# Substitutions in a nanobody against a plasmid stabilization system protein

The target is a plasmid stabilization system protein from Pseudomonadota: MPRRIVILDSAKVEFKDIKKHVKKEFGESVWNAVNAEYKNSFNLIKNNPEIGSHIDELKELGITNVKYALVRQTRVVYEFDESLVLIHMLIHTRRDFRTHLFKRLFNQ

The starting nanobody, numbered sequentially rather than by an antibody scheme, is: EVQLVESGGGLVQPGRSLTLSCAASGFTVSRAAMGWYRQAPGKQRELVAAIFLDMIEYADSVKGRFTISRDNAKNSIYLQMNSLRPEDTALYYCAARLSLSGLDYWGQGTQVTVSS

A model of the two together, with the target as the first chain:
Amino acid sequence: MPRRIVILDSAKVEFKDIKKHVKKEFGESVWNAVNAEYKNSFNLIKNNPEIGSHIDELKELGITNVKYALVRQTRVVYEFDESLVLIHMLIHTRRDFRTHLFKRLFNQ
Amino acid sequence: EVQLVESGGGLVQPGRSLTLSCAASGFTVSRAAMGWYRQAPGKQRELVAAIFLDMIEYADSVKGRFTISRDNAKNSIYLQMNSLRPEDTALYYCAARLSLSGLDYWGQGTQVTVSS
Repeated sequence: MPRRIVILDSAKVEFKDIKKHVKKEFGESVWNAVNAEYKNSFNLIKNNPEIGSHIDELKELGITNVKYALVRQTRVVYEFDESLVLIHMLIHTRRDFRTHLFKRLFNQ
Repeated sequence: EVQLVESGGGLVQPGRSLTLSCAASGFTVSRAAMGWYRQAPGKQRELVAAIFLDMIEYADSVKGRFTISRDNAKNSIYLQMNSLRPEDTALYYCAARLSLSGLDYWGQGTQVTVSS
């Protein structure tokens, strides 16, 4: 049974920023390829969310339904259950993930 | 069932110290995102101090004066408030978040009044 996938507002903002950056620096053709990779990743997550990697900080808390997948240098952080996939964050792999996660947990 | 019970509030003179306690049940504090918030009359509730794993953050207005800590044996968090000022007067809440998209859990609050 297919899950619904919902991209949360914070992730939409991050996606738009990635799109703008890629188009500016590398052009439309590169953006089309990157966009296709995102669409493929979202479809894979939607159909089998267990394929993502665990997030060590959340696994220590016993939270195993929040994972990430890589699209190039971006971590796509998502949460899932049997009916729904929520895309929470798209963050560059060089950014301080723990600080970003901390802000998210305290609504900062 | 998750419960948070604050204690330690009261009336104190400016410049004095006070320690707030938050006893948790229904989850383990060492594995949760825990924080102290405060709400003064007519103002929005604001984060004062937060602790998650090995990370601690403070509001700029309390940095250097307040210290959050965690005691795993008592399943509690604390807020040590030093050099108290009248502007620290507020209802102080303990809060916990156990998941990324789940609800916050809140205590009933403990009143701190700093007055001459």

All structures and binding effects described here are computed predictions, not measurements.

## Phe52 to Leu and Leu100 to Phe

Should Phe52 to Leu and Leu100 to Phe go into the affinity-maturation round? Yes; together they boost predicted binding, and this design becomes the parent for further substitutions.

In CDR3, Phe100 keeps leucine's contacts with target Val66, His88 and Leu105 and adds Leu58, Leu101 and Arg104. In CDR2, the smaller Leu52 retains target Leu61 and Phe102 but loses Leu101 and Leu105. The ring at 100 may fill its largely hydrophobic site better, though neither substitution is tested alone.

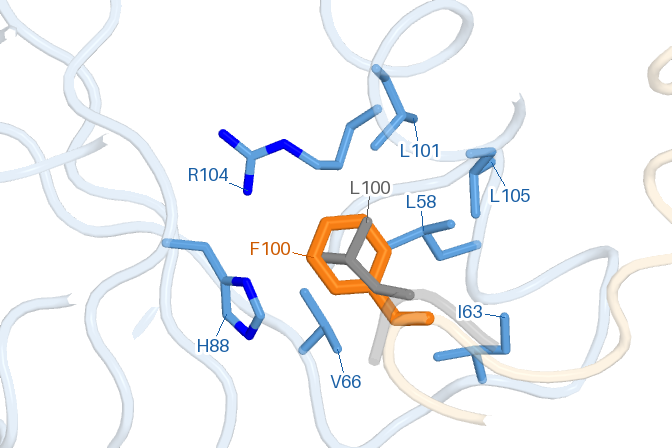
Leu100 to Phe, with the old side chain gray, the new one orange, and target residues including Leu58, Val66, His88 and Leu101 blue. The close-ups each come from a single predicted structure, whose polar contacts are dashed; the text goes by what most predictions agree on, which may be fewer bonds.

## Leu53 to Phe

Is predicted binding to the target worse or better with Leu53 to Phe? Worse, so the parent stays.

Leu53 in CDR2 rests against target Glu57, Glu60 and Leu61. With phenylalanine, the nanobody cannot be placed reliably, so there are no new contacts to explain the loss.

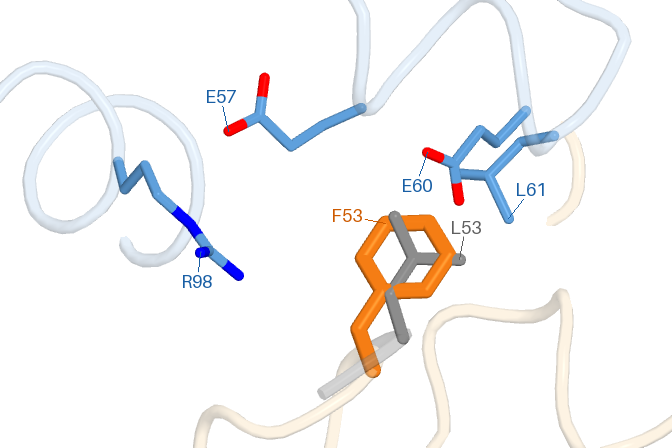
Leu53 to Phe beside target Glu57, Glu60, Leu61 and Arg98.

## Leu53 to Phe, Arg97 to Lys and Ser99 to Leu

Consider Leu53 to Phe, Arg97 to Lys and Ser99 to Leu. Do they raise, lower or preserve modelled binding? They raise it, and this design becomes the parent.

The nanobody shifts, and Phe53 leaves target Glu60 to lie against Glu57, Leu58, Leu61, Phe97, Arg98 and Leu101. Lys97 keeps arginine's hydrogen bond to the target's Leu105 backbone, loses the bond to Asn107 and meets Phe106. Leu99 reaches target Leu101, whereas serine only grazes the surface. Since Phe53 alone is unfavorable, its fit seems to depend on the CDR3 substitutions and the altered pose.

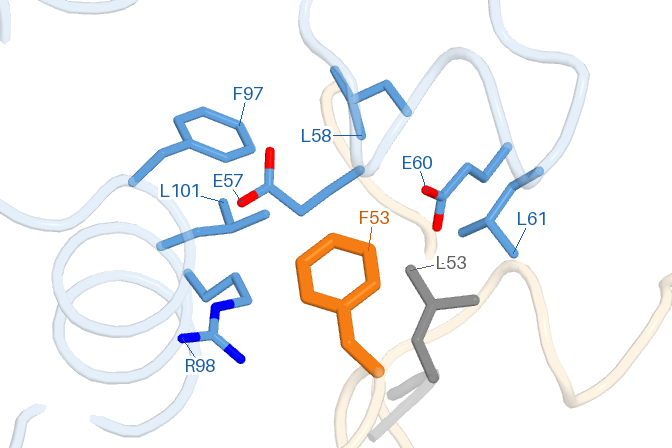
Leu53 to Phe among target Glu57, Leu58, Leu61, Phe97, Arg98 and Leu101.

## Ser30 to Ile, Ala33 to Pro, Phe53 to Leu and Phe100 to Leu

Are Ser30 to Ile, Ala33 to Pro, Phe53 to Leu and Phe100 to Leu expected to enhance or reduce affinity? They are expected to reduce it sharply, and the parent is kept.

Leu53 holds only target Glu57 and Leu61, while Leu100 loses the ring's hydrophobic contacts and just brushes target Glu79. Ile30 finds no lasting partner, although Pro33 adds target Leu61 and Leu105. Removing both aromatic rings is a plausible cause, but the design does not isolate it.

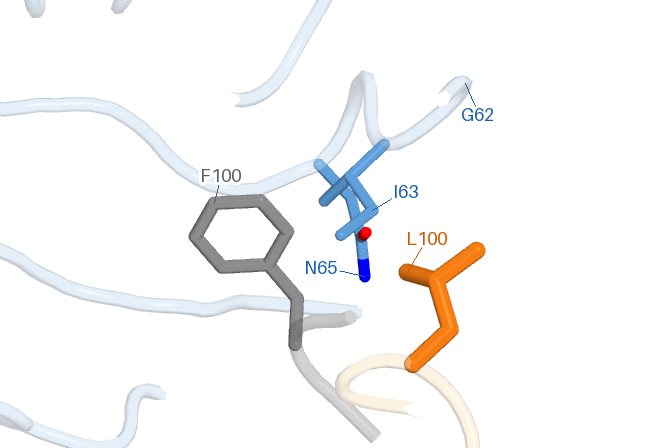
Phe100 to Leu near target Gly62, Ile63 and Asn65, with the old binder overlaid on the new pose.

## Leu52 to Val and Phe53 to Leu

Any binding penalty from Leu52 to Val and Phe53 to Leu? Yes, a large predicted one, so neither is carried forward.

Val52 keeps target Phe102 and trades Leu101 for Phe106. Leu53 retains only target Arg98, and the binder's Lys97 loses its backbone hydrogen bond. Shrinking these neighbors together probably leaves CDR2 poorly seated against the target's helices.

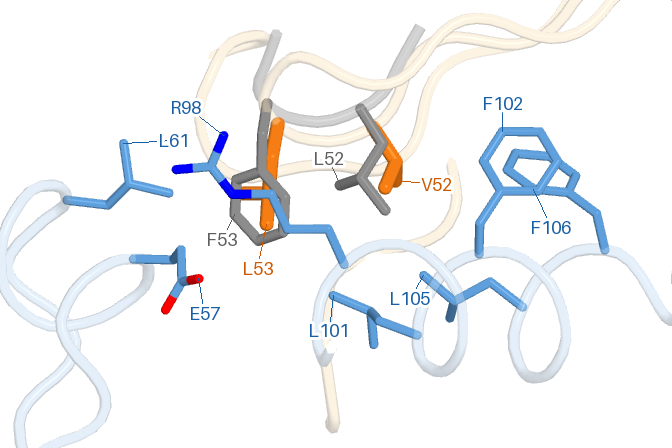
Phe53 to Leu and Leu52 to Val, with target Leu61, Arg98, Leu101, Phe102 and Phe106.

## Ala50 to Leu and Met55 to Trp

Should Ala50 to Leu and Met55 to Trp go into affinity maturation? No; they badly undermine predicted binding, and the parent stands.

In the parent, Ala50 touches target Phe102 and Phe106, and Met55 lies along target Arg98, Thr99 and Phe102. The new design has no dependable pose. Both replacements are bulkier, so crowding around Phe102 is possible.

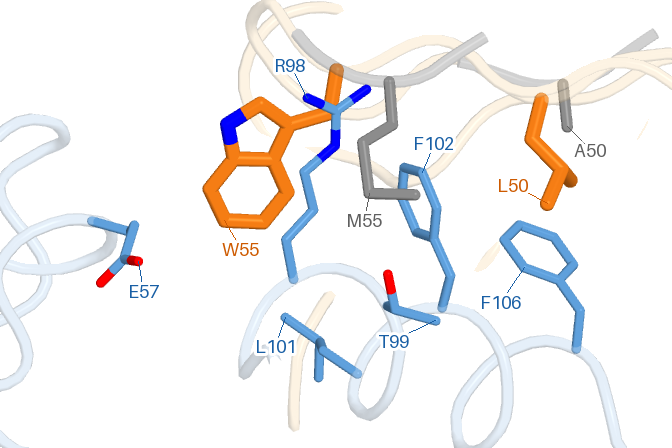
Met55 to Trp and Ala50 to Leu near target Arg98, Thr99, Phe102 and Phe106.

## Arg31 to Phe, Met55 to Tyr and Phe100 to His

Is modelled binding worse or better with Arg31 to Phe, Met55 to Tyr and Phe100 to His? Far worse, so all are dropped.

The parent's Arg31 hydrogen-bonds to the target's Leu61 backbone, while its Met55 and Phe100 supply nonpolar packing. A phenylalanine side chain cannot donate such a bond, tyrosine is bulkier than methionine, and histidine is more polar than phenylalanine. Any of these could matter, but the new pose is too uncertain to tell.

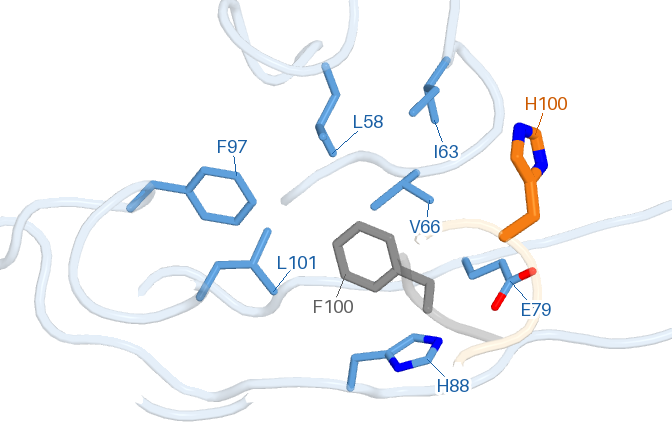
Phe100 to His, overlaid on the earlier design's pose, with target Leu58, Val66, His88 and Leu101.

## Asp54 to Tyr and Lys97 to Thr

Consider Asp54 to Tyr with Lys97 to Thr. Does the pair raise, lower or preserve predicted binding? It lowers it greatly, leaving the parent in place.

Asp54 forms a salt bridge with target Arg98, and Lys97 bonds to the target's Leu105 backbone. No trustworthy pose emerges, but tyrosine lacks the charge and threonine the reach, so both interactions may be lost.

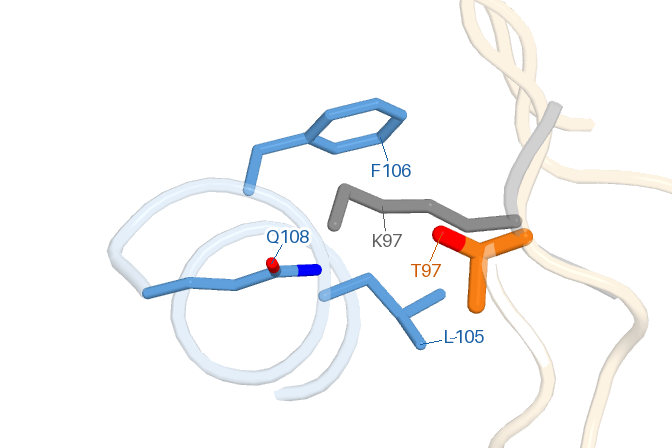
Lys97 to Thr beside target Leu105, Phe106 and Gln108.

## Ala33 to Gly

Is Ala33 to Gly expected to be affinity-enhancing or affinity-reducing? It is expected to be enhancing, and this design becomes the parent.

Ala33 in CDR1 presses on target Phe106, whereas glycine only skims Leu105 and Phe106. Meanwhile the binder's Leu52 gains contact with target Leu105. Removing the methyl group may let this helix settle more snugly against CDR2.

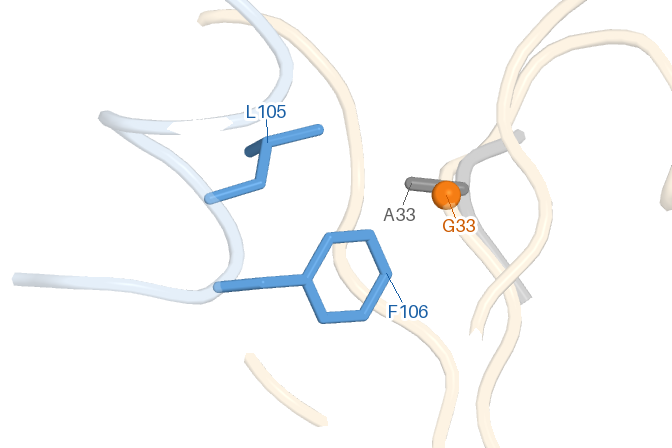
Ala33 to Gly opposite target Leu105 and Phe106.

## Ser30 to Arg, Gly33 to Ala and Phe53 to Leu

Any binding penalty from Ser30 to Arg, Gly33 to Ala and Phe53 to Leu? Yes, a heavy one is predicted, and the parent is unchanged.

Arg30 makes firmer contact with target Leu61, but Leu53 loses target Leu58, Phe97 and Leu101. Ala33 again meets target Phe106, and the binder's Leu52 lets go of target Leu105. Undoing the favorable glycine and removing the ring probably both contribute.

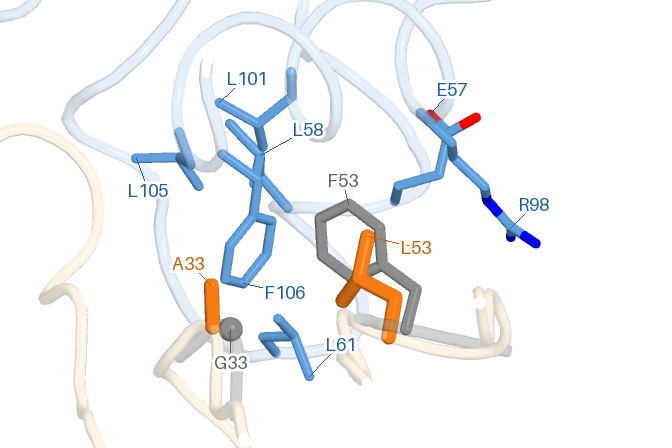
Phe53 to Leu and Gly33 to Ala, with target Leu58, Leu61, Leu101, Leu105 and Phe106.

## Gly35 to Glu

Should Gly35 to Glu go into the maturation round? No; it weakens predicted binding, so Gly35 stays.

Glu35 leans on target Phe106, which glycine scarcely reaches. However, the binder's Leu47, Ala50 and Phe53 lose target Phe106, Phe102 and Phe97, respectively. A larger, charged group beside this nonpolar ring seems to disturb the surrounding packing.

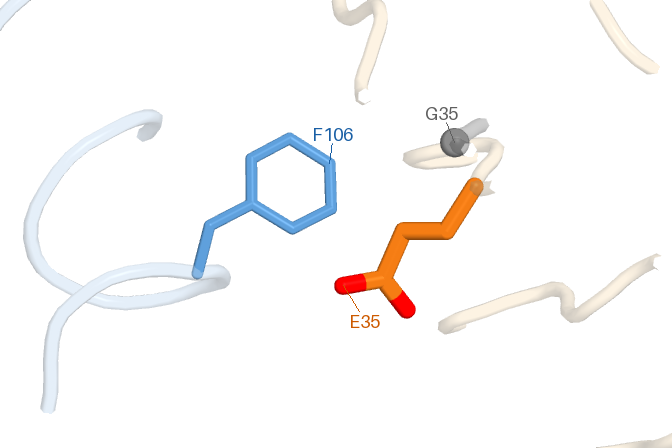
Gly35 to Glu next to target Phe106.

## Arg31 to Lys and Leu98 to Gly

Is computed binding worse or better with Arg31 to Lys and Leu98 to Gly? Better, and both join the parent.

Lys31 preserves the hydrogen bond to the target's Leu61 backbone and now lies against Leu61 instead of Ile63. Binder position 98 only grazes target Leu105, before and after. These small changes do not clearly explain the gain, though glycine might relax CDR3.

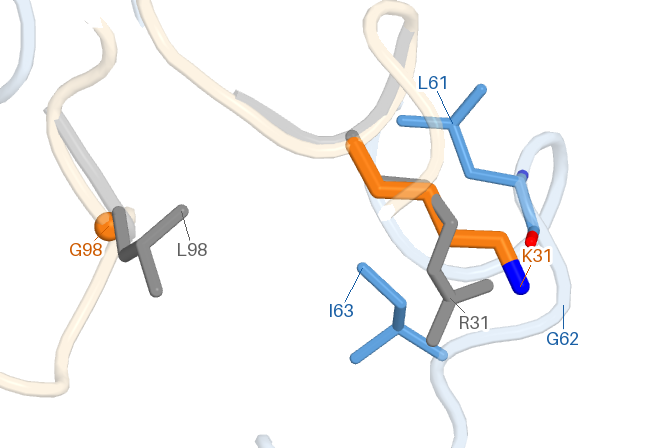
Arg31 to Lys and Leu98 to Gly, with target Leu61, Gly62 and Ile63.

## Ala50 to Tyr and Met55 to Phe

Consider Ala50 to Tyr and Met55 to Phe. Do they raise, lower or preserve predicted binding? They lower it steeply and are not kept.

Tyr50 retains target Phe102 but loses Phe106. Phe55 loses target Arg98 and Phe102 and hardly reaches Thr99. Larger side chains make less contact here, suggesting that there is no room for both rings.

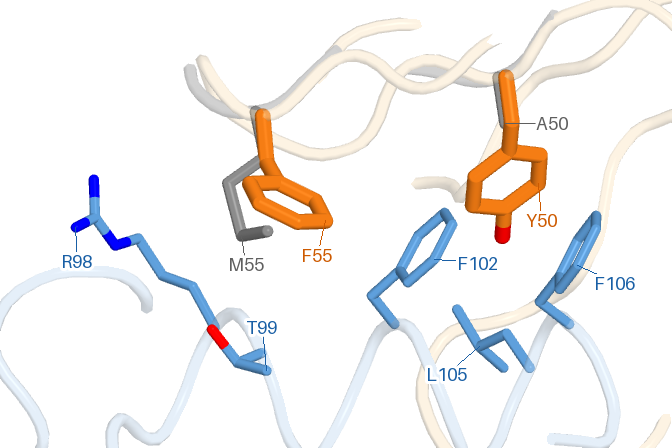
Met55 to Phe and Ala50 to Tyr near target Arg98, Thr99, Phe102 and Phe106.

## Ser30 to Thr

Is Ser30 to Thr expected to enhance or reduce affinity? It is expected to do neither to any clear degree, so the parent keeps serine.

Both residues merely brush target Leu61, and the extra methyl group apparently adds little at this edge of the interface.

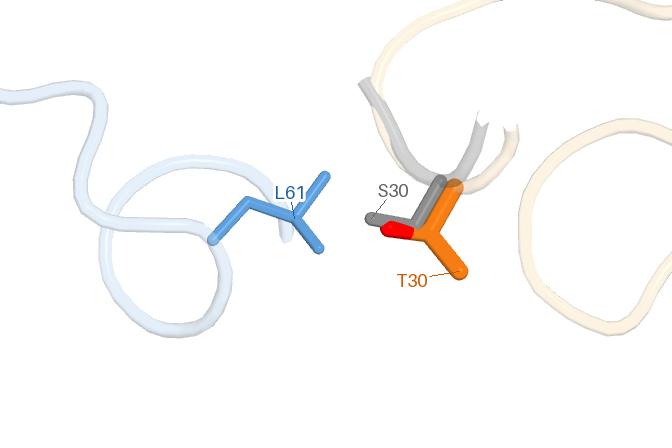
Ser30 to Thr beside target Leu61.

## Gly35 to Trp and Lys97 to Phe

Any binding penalty from Gly35 to Trp and Lys97 to Phe? Yes, the predicted penalty is severe, and the parent stays.

Both original residues lie near target Phe106, and Lys97 also bonds to the target's Leu105 backbone. The new design cannot be positioned with confidence. Its rings may crowd Phe106, and phenylalanine lacks lysine's hydrogen-bonding amine.

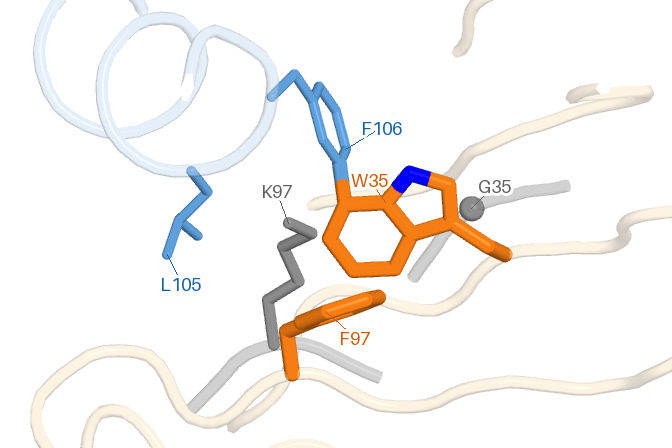
Lys97 to Phe and Gly35 to Trp, with target Leu105 and Phe106.

## Ser30 to Arg, Met55 to Val, Glu57 to Asn and Leu103 to Lys

Should Ser30 to Arg, Met55 to Val, Glu57 to Asn and Leu103 to Lys go into affinity maturation? Yes; they boost predicted binding, and this design becomes the parent.

Arg30 settles against target Leu61, and the compact Val55 keeps target Arg98 and Phe102 while releasing Thr99. Asn57 still touches target Phe102 and adds a hydrogen bond to Gln108. Lys103, like the leucine before it, has no persistent target contact, and the binder's Phe53 loses target Leu58. The new bond and packing may help, but no single substitution can take the credit.

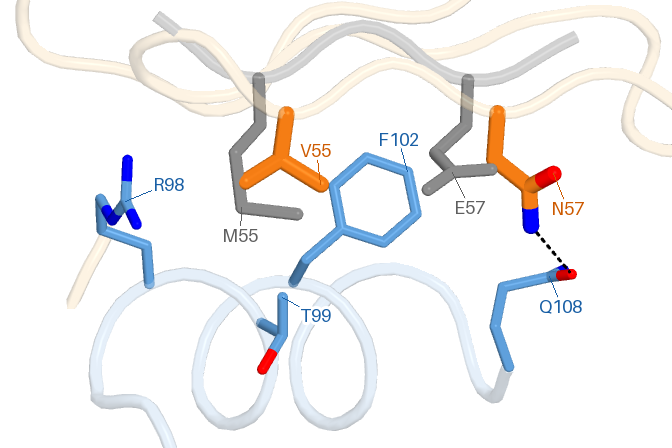
Met55 to Val and Glu57 to Asn near target Arg98, Thr99, Phe102 and Gln108.

## Gly35 to Met, Ala50 to Leu, Leu52 to Met and Lys97 to Val

Is predicted binding worse or better with Gly35 to Met, Ala50 to Leu, Leu52 to Met and Lys97 to Val? Much worse, so the parent is retained.

In the parent, these positions face target Leu101, Phe102, Leu105 and Phe106. The design yields no reliable pose, but added bulk at 35 and 50 may obstruct that helix, and valine's side chain cannot replace lysine's hydrogen bond.

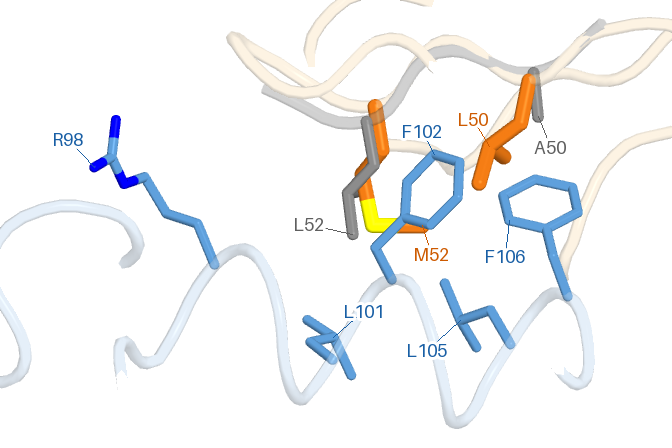
Leu52 to Met and Ala50 to Leu, overlaid on the earlier design's pose, with target Leu101, Phe102, Leu105 and Phe106.

## What this target wants from a binder

The best design overall is the parent completed by Ser30 to Arg, Met55 to Val, Glu57 to Asn and Leu103 to Lys. It also carries Lys31, Gly33, Leu52, Phe53, Lys97, Gly98, Leu99 and Phe100. Its interface is modelled with confidence, and its predicted binding is far better than the starting nanobody's.

Its sequence is: EVQLVESGGGLVQPGRSLTLSCAASGFTVRKAGMGWYRQAPGKQRELVAAILFDVINYADSVKGRFTISRDNAKNSIYLQMNSLRPEDTALYYCAAKGLFSGKDYWGQGTQVTVSS

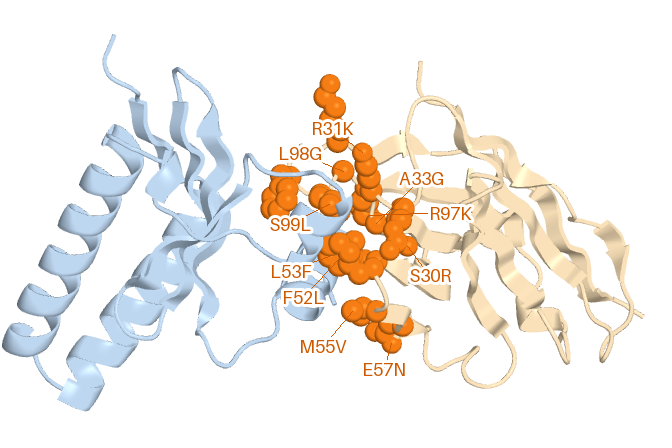
The whole final complex, with the target pale blue, the binder pale orange, and side chains that differ from the start as orange spheres.

The predictions favor hydrophobic coverage of the target's helices, especially its Leu58, Leu61, Leu101, Phe102, Leu105 and Phe106. The binder supplies this through aromatic Phe53 and Phe100, supported by Leu47, Leu52 and Leu99. Phe53 is favored only in designs that also carry Lys97 and Leu99.

Around that core, the favored binder uses Lys31 and Lys97 to hydrogen-bond to the target's backbone, Asp54 to pair with target Arg98, and Asn57 to bond with target Gln108. Where it faces target Phe102 and Phe106, it leaves room, with glycine at 33 and 35, alanine at 50, and valine or methionine at 55.

The predictions disfavor glutamate at binder position 35. With less certainty, because these substitutions come in combinations, they also argue against bulk at 35 or 50, aromatic rings at 55, a return to leucine at 53 or 100, and loss of the charge at 54 or the hydrogen-bond donor at 97.